# Mutations at an antibody interface with a phage DNA-binding domain

This site on a DNA-binding domain protein from an unclassified Caudoviricetes virus poses a mixed chemical problem. Its largely helical surface sets aliphatic and aromatic side chains beside acidic and small polar ones, so an antibody Fv has to cover hydrophobic patches without leaving polar groups unpaired.

Target sequence: MNNEEVISLIKIYIDDHFAGSQSQYAESMNVSPQFVSAVLRNKKSPSKQMMEHIGVEKIVTTSYKSK

Starting Fv: VH: QVQLQQSGAELVRPGASVTLSCKASGYDLNIRAMHWVKQTPVHGLEWIGTINKLTDKTAYNQKFKGKAILTAGKSSSTAYMELRSLTSEDSAVYYCTGSHDGKRYWGQGTLVTVSA VL: DVVMTQTPLSLPVSLGDQASISCRSSQSLLDSQGETYVHWYLQKPGQSPNLLIYKTSERASGVPDRFSGSGSGTDFTLKISRVEAEDLGVYFCSQLYTGRLTFGGGTKLEIK

This is the structural model for those sequences.
């Protein structure tokens, strides 16, 4: 899943649990409303807590190729 | 457009269980939550619980723990509520409700009548 | 859970009167930005509830400007400046926080 899909899920979560209030969501996540706005505009990555509340996790994979 | 279509009225005996359904169209239950609400003349509207299939979490009003069980079907379209060990206190209209794009949608309600 | 206490239970009016309905929450509903999120619904006989006011004071689309909401913290009010016949029914306040939805007990607006 890409960043745009994660942002869409966060928007839906805010609607479902906070009636669309970004500021109440931000308070519950211990982040600023400005940070939430930046995440929703794809300017910052979501916090770990924000990802956990929509049931996603960041997966980092490492690969090697021969020279 | 969003539509929430609930199952038909139920006439049941005390001690039985019943399962109510809420079929959603234009509303993807894989990513959106569904709330269930009980309505009686005495208590008005009471929130029963919320199911969120995406997070695999279900929240309940403490009053309804053990009474109601919320599930969602394997498809993206139907939510269920089981009411257990029915008594006359469970006679009510039950609604499913959810939000989409800043608007709240309600099913038409399911009347449950518990009669000896 | 947040308990919403609504008064009066019944509000008889004449057409053209002002009506006022009160809702009190068991705990403050202010967020860190000073915003409050109480919502008001009207339920007409035989229908599901319909949204009138969201975020304490914002009218939903298509709601006439004779409806107004106000309040802060724990005390919230819905006012109807001039009651019309189409306004009759049962009014509910509600709040939604962390996915937990609660309602006031309802106020029946009816003709004297």
């Amino acid at each position: 899943m890409n960043n745009e899909e994660v942002i869409s899920l966060i928007k839906i979560y805010i609607d479902d649990h906070f009636a669309g209030s970004q500021s109440q969501y931000a308070e519950s996540m211990n982040v600023s409303p400005q940070f939430v706005s930046a995440v929703l505009r794809n300017k910052k990555s979501p916090s770990k807590q924000m990802m956990e509340h929509i049931g996603v996790e960041k997966i980092v994979t490492t690969s090697y190729k021969s020279k | 457009q969003v539509q929430l279509q609930q199952s038909g009225a139920e006439l049941v005996r005390p001690g039985a269980s019943v399962t109510l359904s809420c079929k959603a169209s234009g509303y993807d239950l894989n990513i959106r939550a569904m709330h269930w609400v009980k309505q009686t003349p005495v208590h008005g509207l009471e929130w029963i619980g919320t199911i969120n299939k995406l997070t695999d979490k279900t929240a309940y009003n403490q009053k309804f723990k053990g009474k109601a069980i919320l599930t969602a079907g394997k498809s993206s379209s139907t939510a269920y509520m089981e009411l257990r060990s029915l008594t006359s206190e469970d006679s009510a209209v039950y609604y499913c409700t959810g939000s989409h794009d800043g608007k709240r949608y309600w099913g038409q309600g399911t009347l449950v009548t518990v009669s000896a | 859970d947040v308990v919403m206490t609504q008064t009066p239970l019944s509000l008889p009016v004449s057409l053209g009167d002002q009506a006022s309905i009160s809702c009190r929450s068991s705990q403050s509903l202010l967020d860190s930005q000073g915003e409050t999120y109480v919502h008001w619904y009207l339920q007409k006989p035989g229908q599901s509830p319909n949204l009138l006011i969201y975020k304490t004071s914002e009218r939903a689309s298509g709601v006439p400007d004779r409806f107004s909401g106000s309040g802060s913290g724990t005390d919230f009010t819905l006012k109807i400046s001039r009651v019309e016949a189409e306004d009759l029914g049962v009014y509910f306040c509600s709040q939604l926080y962390t996915g937990r939805l609660t309602f006031g007990g309802g106020t029946k607006l009816e003709i004297k």

All structures are computed, and every change in binding reflects a model's assessment of the interface, not a measurement. HC and LC denote the antibody's heavy and light chains, each numbered sequentially. Every design is made from the template, the best design so far.

Initially, the HC meets target Leu9, Ile12, Asp16 and Ile54, while the LC covers much of the stretch from target His17 to Gln24.

## LC Tyr37Ala

LC Tyr37Ala underperforms the starting template in silico. The CDR-L1 tyrosine rests against target Ser21 and Gln24, whereas the mutant cannot be placed reliably. A methyl group is probably too short to replace the ring.

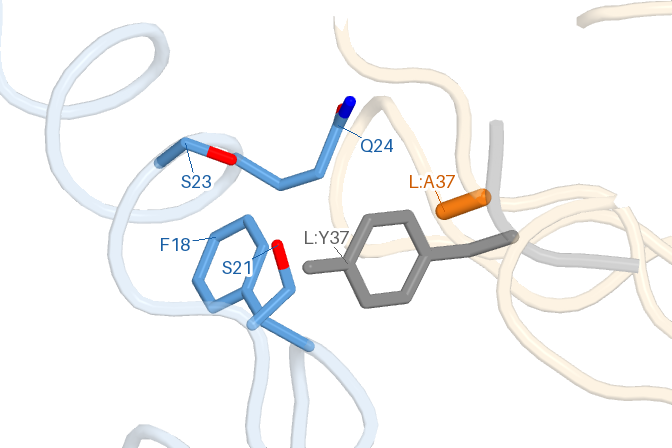
LC Tyr37Ala, with the old side chain gray, the new one orange, and target Phe18, Ser21, Ser23 and Gln24 blue. Throughout, dashed lines are the polar contacts of just the one model drawn; the text goes by what most predictions agree on, which may be fewer bonds.

## HC Asn52Thr/LC Gly99Leu

HC Asn52Thr/LC Gly99Leu is predicted to weaken binding. In the template, HC Asn52 only grazes target Tyr13 and His17, and LC Gly99 hydrogen-bonds to that histidine, backbone to backbone. The mutant yields no dependable complex, and the two effects cannot be separated.

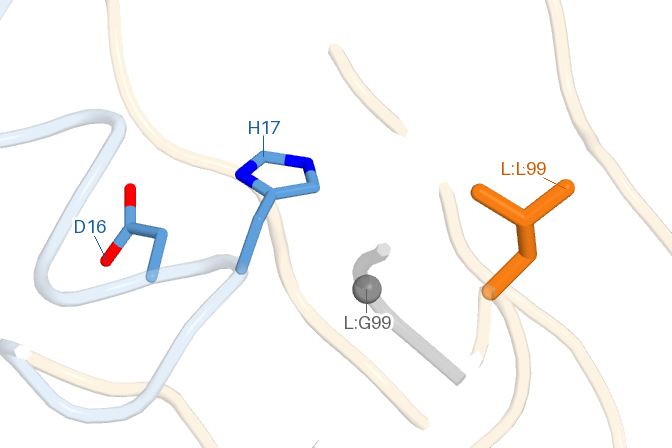
LC Gly99Leu, overlaid on the template's pose, near target Asp16 and His17.

## HC Ile31Asp/Leu54Ile

HC Ile31Asp/Leu54Ile comes out behind in the prediction. Both original side chains contact target Leu9, and HC Ile31 also meets target Ile12. A carboxylate plausibly suits this hydrophobic patch poorly, but the mutant's placement is uncertain and the altered branching at HC 54 may contribute.

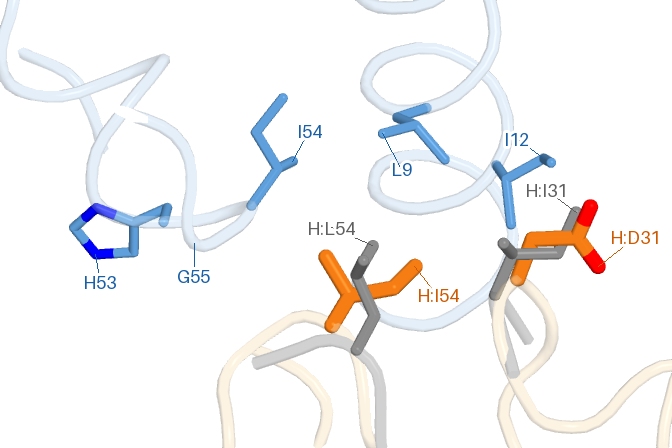
HC Ile31Asp/Leu54Ile, overlaid on the template's pose, near target Leu9, Ile12 and Ile54.

## LC Thr98Asp

LC Thr98Asp is predicted to bind far better and becomes the template. Like threonine, this CDR-L3 aspartate shares a main-chain hydrogen bond with target His17 and lies against target Phe18, so its own contacts do not explain the gain.

Elsewhere, HC Arg32 gains a salt bridge to target Asp16, and HC Asn52 packs against and hydrogen-bonds to target His17, while HC Thr55 leaves target Ile54. A small adjustment across the interface may be responsible.

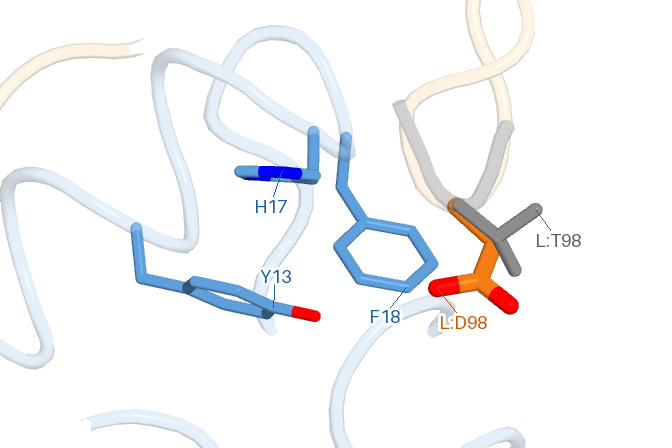
LC Thr98Asp with target Tyr13, His17 and Phe18.

## HC Ile31Leu/LC Tyr97Phe

HC Ile31Leu/LC Tyr97Phe underperforms the new template in silico. The leucine still covers target Leu9 and Ile12, and the phenylalanine still meets target Phe18 and Gln24. Removing the tyrosine hydroxyl, however, removes a hydrogen bond to target Glu27. That may be the cost, although neither mutation is tested alone.

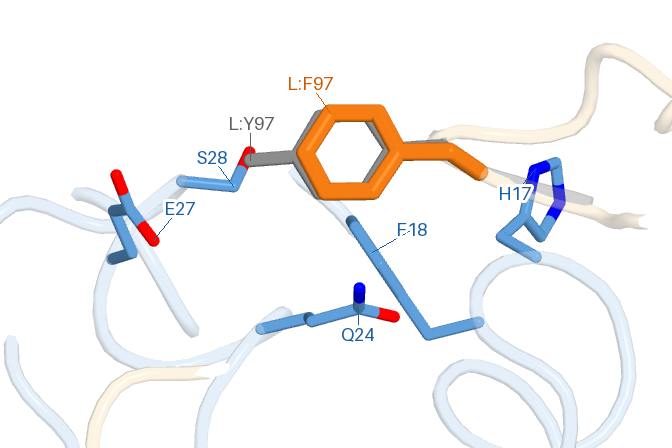
LC Tyr97Phe with target Phe18, Gln24 and Glu27.

## HC Asn52Ser/LC Tyr37Asp

With HC Asn52Ser/LC Tyr37Asp, the Fv is predicted to bind worse. The aspartate keeps contact with target Ser21, but the shorter serine loses hold of target His17. The salt bridge to target Asp16 and the hydrogen bond to target Glu27 also disappear. New backbone hydrogen bonds to target Asp15 and Gln24 apparently do not compensate.

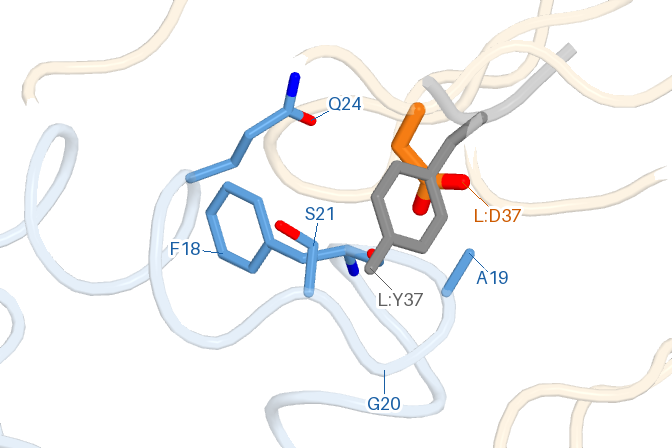
LC Tyr37Asp with target Ala19, Ser21 and Gln24.

## LC Tyr97Arg

LC Tyr97Arg is predicted to weaken binding. Arginine could in principle pair with target Glu27, yet it merely brushes target His17, Phe18 and Gln24. Losing the tyrosine's packing and hydrogen bond seems to outweigh a new contact between LC His39 and target Ala19.

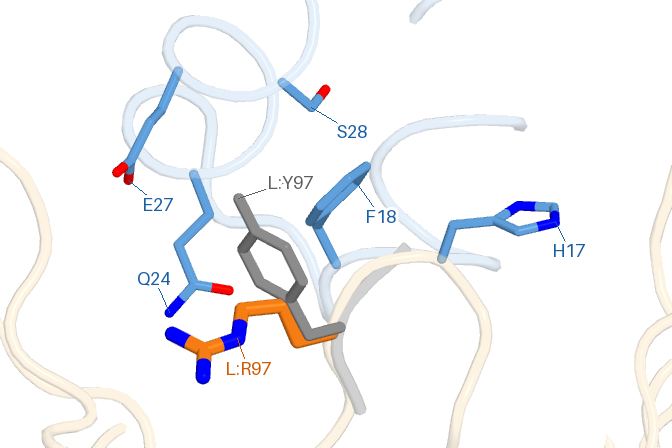
LC Tyr97Arg with target His17, Phe18, Gln24 and Glu27.

## HC Leu54His/LC Gly99Val

HC Leu54His/LC Gly99Val falls far behind in the prediction, with no reliable binding mode. The pair puts a polar ring where leucine touches target Leu9 and Ile54, and a branched residue where the glycine backbone bonds to target His17. Either could be disruptive.

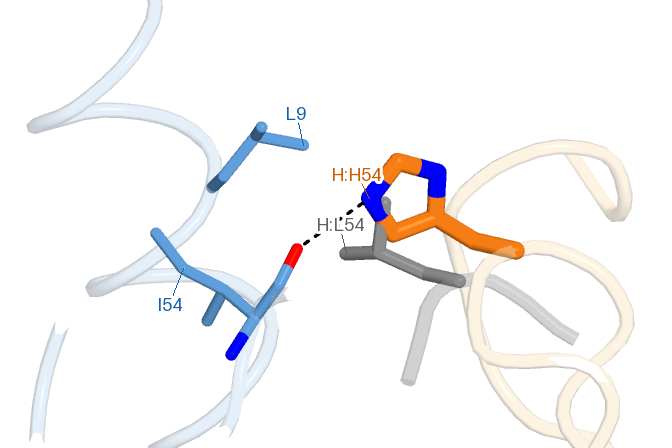
HC Leu54His with target Leu9 and Ile54.

## LC Gly99Leu

On its own, LC Gly99Leu underperforms in silico. Leucine leans on target His17 but forfeits glycine's backbone hydrogen bond to it. HC Asn52 also loses that histidine, and HC Arg32 loses its salt bridge. Glycine's small size or flexibility probably lets CDR-L3 sit close to the target.

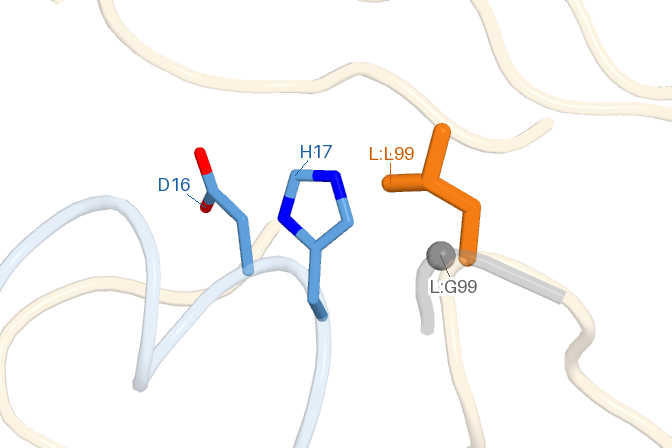
LC Gly99Leu with target Asp16 and His17.

## HC Ser99Ala/LC Leu29Phe

HC Ser99Ala/LC Leu29Phe outperforms the template in silico, and both mutations are carried forward. In CDR-H3, serine skims target Asp16, and alanine remains marginal beside target Asp15 and Asp16. LC 29 goes from a glancing contact with target Gln24 to a backbone hydrogen bond. LC Tyr37 regains contact with that glutamine, while LC Tyr97 loses its bond to target Glu27. CDR-L1 may be better seated, but the credit belongs to the pair.

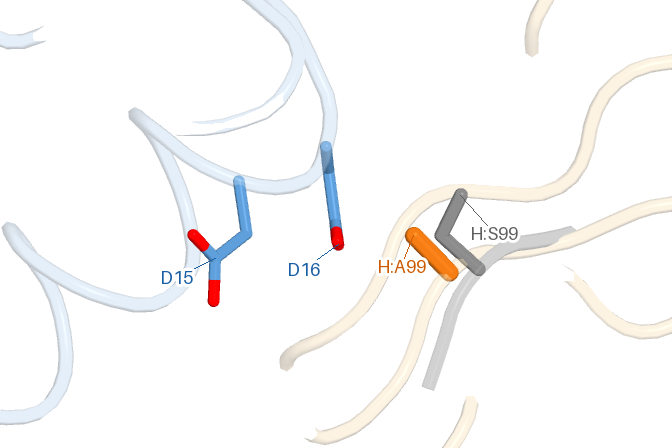
HC Ser99Ala with target Asp15 and Asp16.

## LC Leu96Val/Asp98Pro

LC Leu96Val/Asp98Pro is predicted to bind far worse, and the Fv docks differently. Leucine spans target His17, Phe18 and Ala19, whereas valine meets target Asp16 and His17. Proline keeps neither the aspartate's backbone bond to target His17 nor its packing against target Phe18. Its rigid ring may distort the loop, though the smaller valine could also matter.

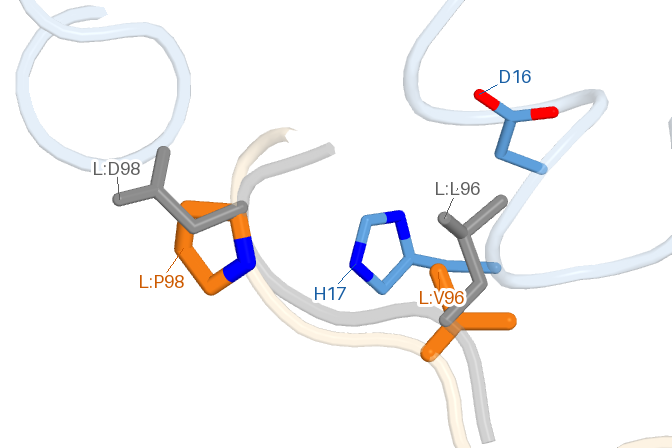
LC Leu96Val/Asp98Pro near target Asp16 and His17, with the template overlaid on the new pose.

## LC Leu96Phe

LC Leu96Phe underperforms by a wide margin in silico. No trustworthy complex emerges, which suggests that the space leucine fills against target His17, Phe18 and Ala19 cannot take a larger, flat ring.

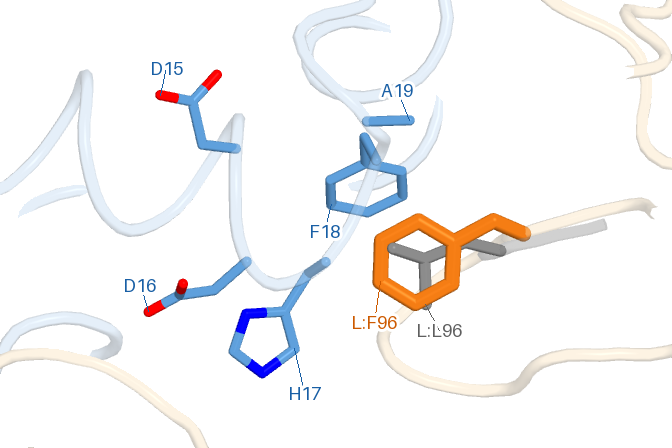
LC Leu96Phe with target His17, Phe18 and Ala19.

## HC Arg32Phe

HC Arg32Phe is predicted to weaken binding sharply. The CDR-H1 arginine lies along target Ile12 and pairs its charge with target Asp16. Phenylalanine cannot form that salt bridge, a likely reason why the model finds no convincing placement.

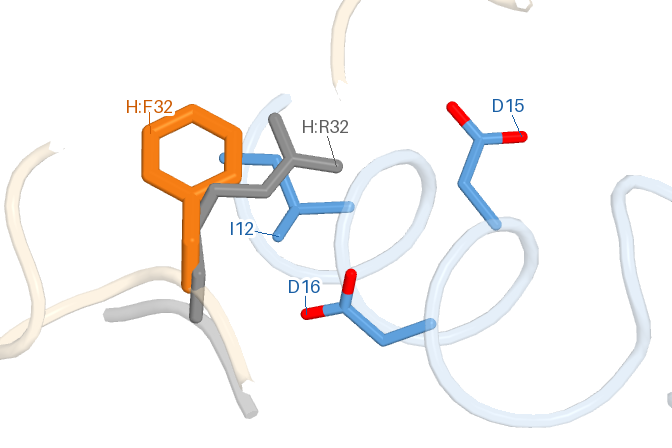
HC Arg32Phe with target Ile12, Asp15 and Asp16.

## LC Tyr37Gln

LC Tyr37Gln comes out behind in the prediction. Glutamine scarcely reaches target Ser21 and Gln24, both covered by the tyrosine, and LC Asp31 stops packing against the latter. Although polar, this patch appears to favor a broad ring over a flexible amide.

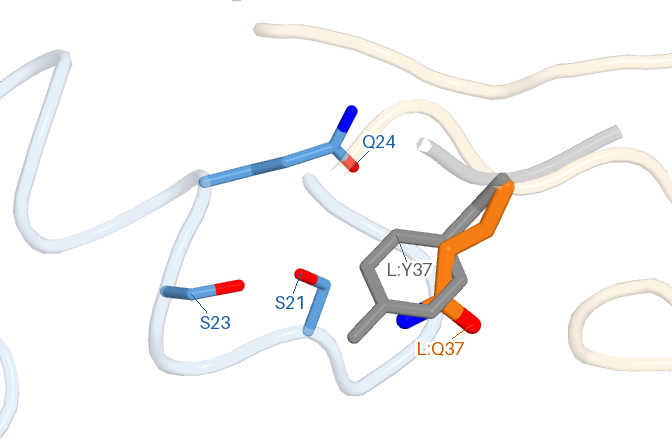
LC Tyr37Gln with target Ser21, Ser23 and Gln24.

## LC Phe29Thr/Tyr97Leu

The LC Phe29Thr/Tyr97Leu design is predicted to bind far worse. Leucine retains contact with target Phe18 and Gln24, but that glutamine loses both the backbone bond from LC 29 and the packing of LC Tyr37. The HC Arg32 salt bridge also breaks, suggesting that the pair unsettles both chains' contacts.

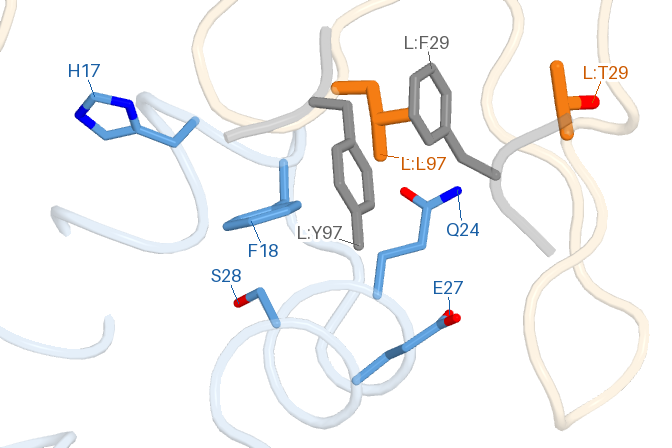
LC Phe29Thr/Tyr97Leu with target Phe18, Gln24 and Glu27.

## HC Asn52Tyr

HC Asn52Tyr is predicted to strengthen binding and is retained. The template's asparagine rests only on target His17, while tyrosine reaches target Tyr13 as well. The larger CDR-H2 side chain probably buries more of these two aromatic residues.

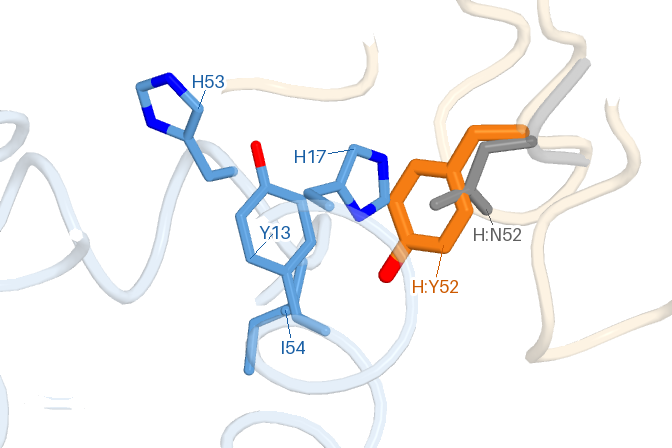
HC Asn52Tyr with target Tyr13, His17, His53 and Ile54.

## HC Asn52Tyr/Ser99Ala with LC Leu29Phe/Thr98Asp

The best design overall carries these four mutations. It far outperforms the starting Fv in silico, and its interface is modelled with confidence.

Final Fv: VH: QVQLQQSGAELVRPGASVTLSCKASGYDLNIRAMHWVKQTPVHGLEWIGTIYKLTDKTAYNQKFKGKAILTAGKSSSTAYMELRSLTSEDSAVYYCTGAHDGKRYWGQGTLVTVSA VL: DVVMTQTPLSLPVSLGDQASISCRSSQSFLDSQGETYVHWYLQKPGQSPNLLIYKTSERASGVPDRFSGSGSGTDFTLKISRVEAEDLGVYFCSQLYDGRLTFGGGTKLEIK

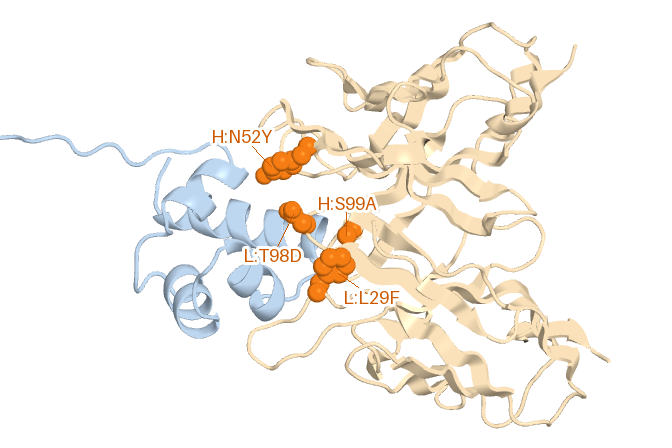
The final complex, with the target pale blue, the Fv pale orange and the mutated side chains as orange spheres.

The predictions favor a binder centered on target Asp16, His17 and Phe18. Target Asp16 takes a salt bridge from HC Arg32 and hydrogen bonds from HC Ala33 and His35. Target His17 takes an aromatic ring at HC 52 and backbone bonds from LC Asp98 and Gly99, while target Phe18 is met by LC Leu96 and Tyr97. On one flank, aliphatic HC Ile31 and Leu54 cover the hydrophobic patch around target Leu9. On the other, the LC Tyr37 ring and the LC Phe29 backbone hold target Gln24.

The predictions disfavor losing the HC 32 arginine, adding bulk at LC 96 or 99, and replacing the tyrosines at LC 37 or 97 with non-aromatic side chains. Proline at LC 98 and polar residues at HC 31 or 54 also look unfavorable, although that evidence comes only from paired mutations.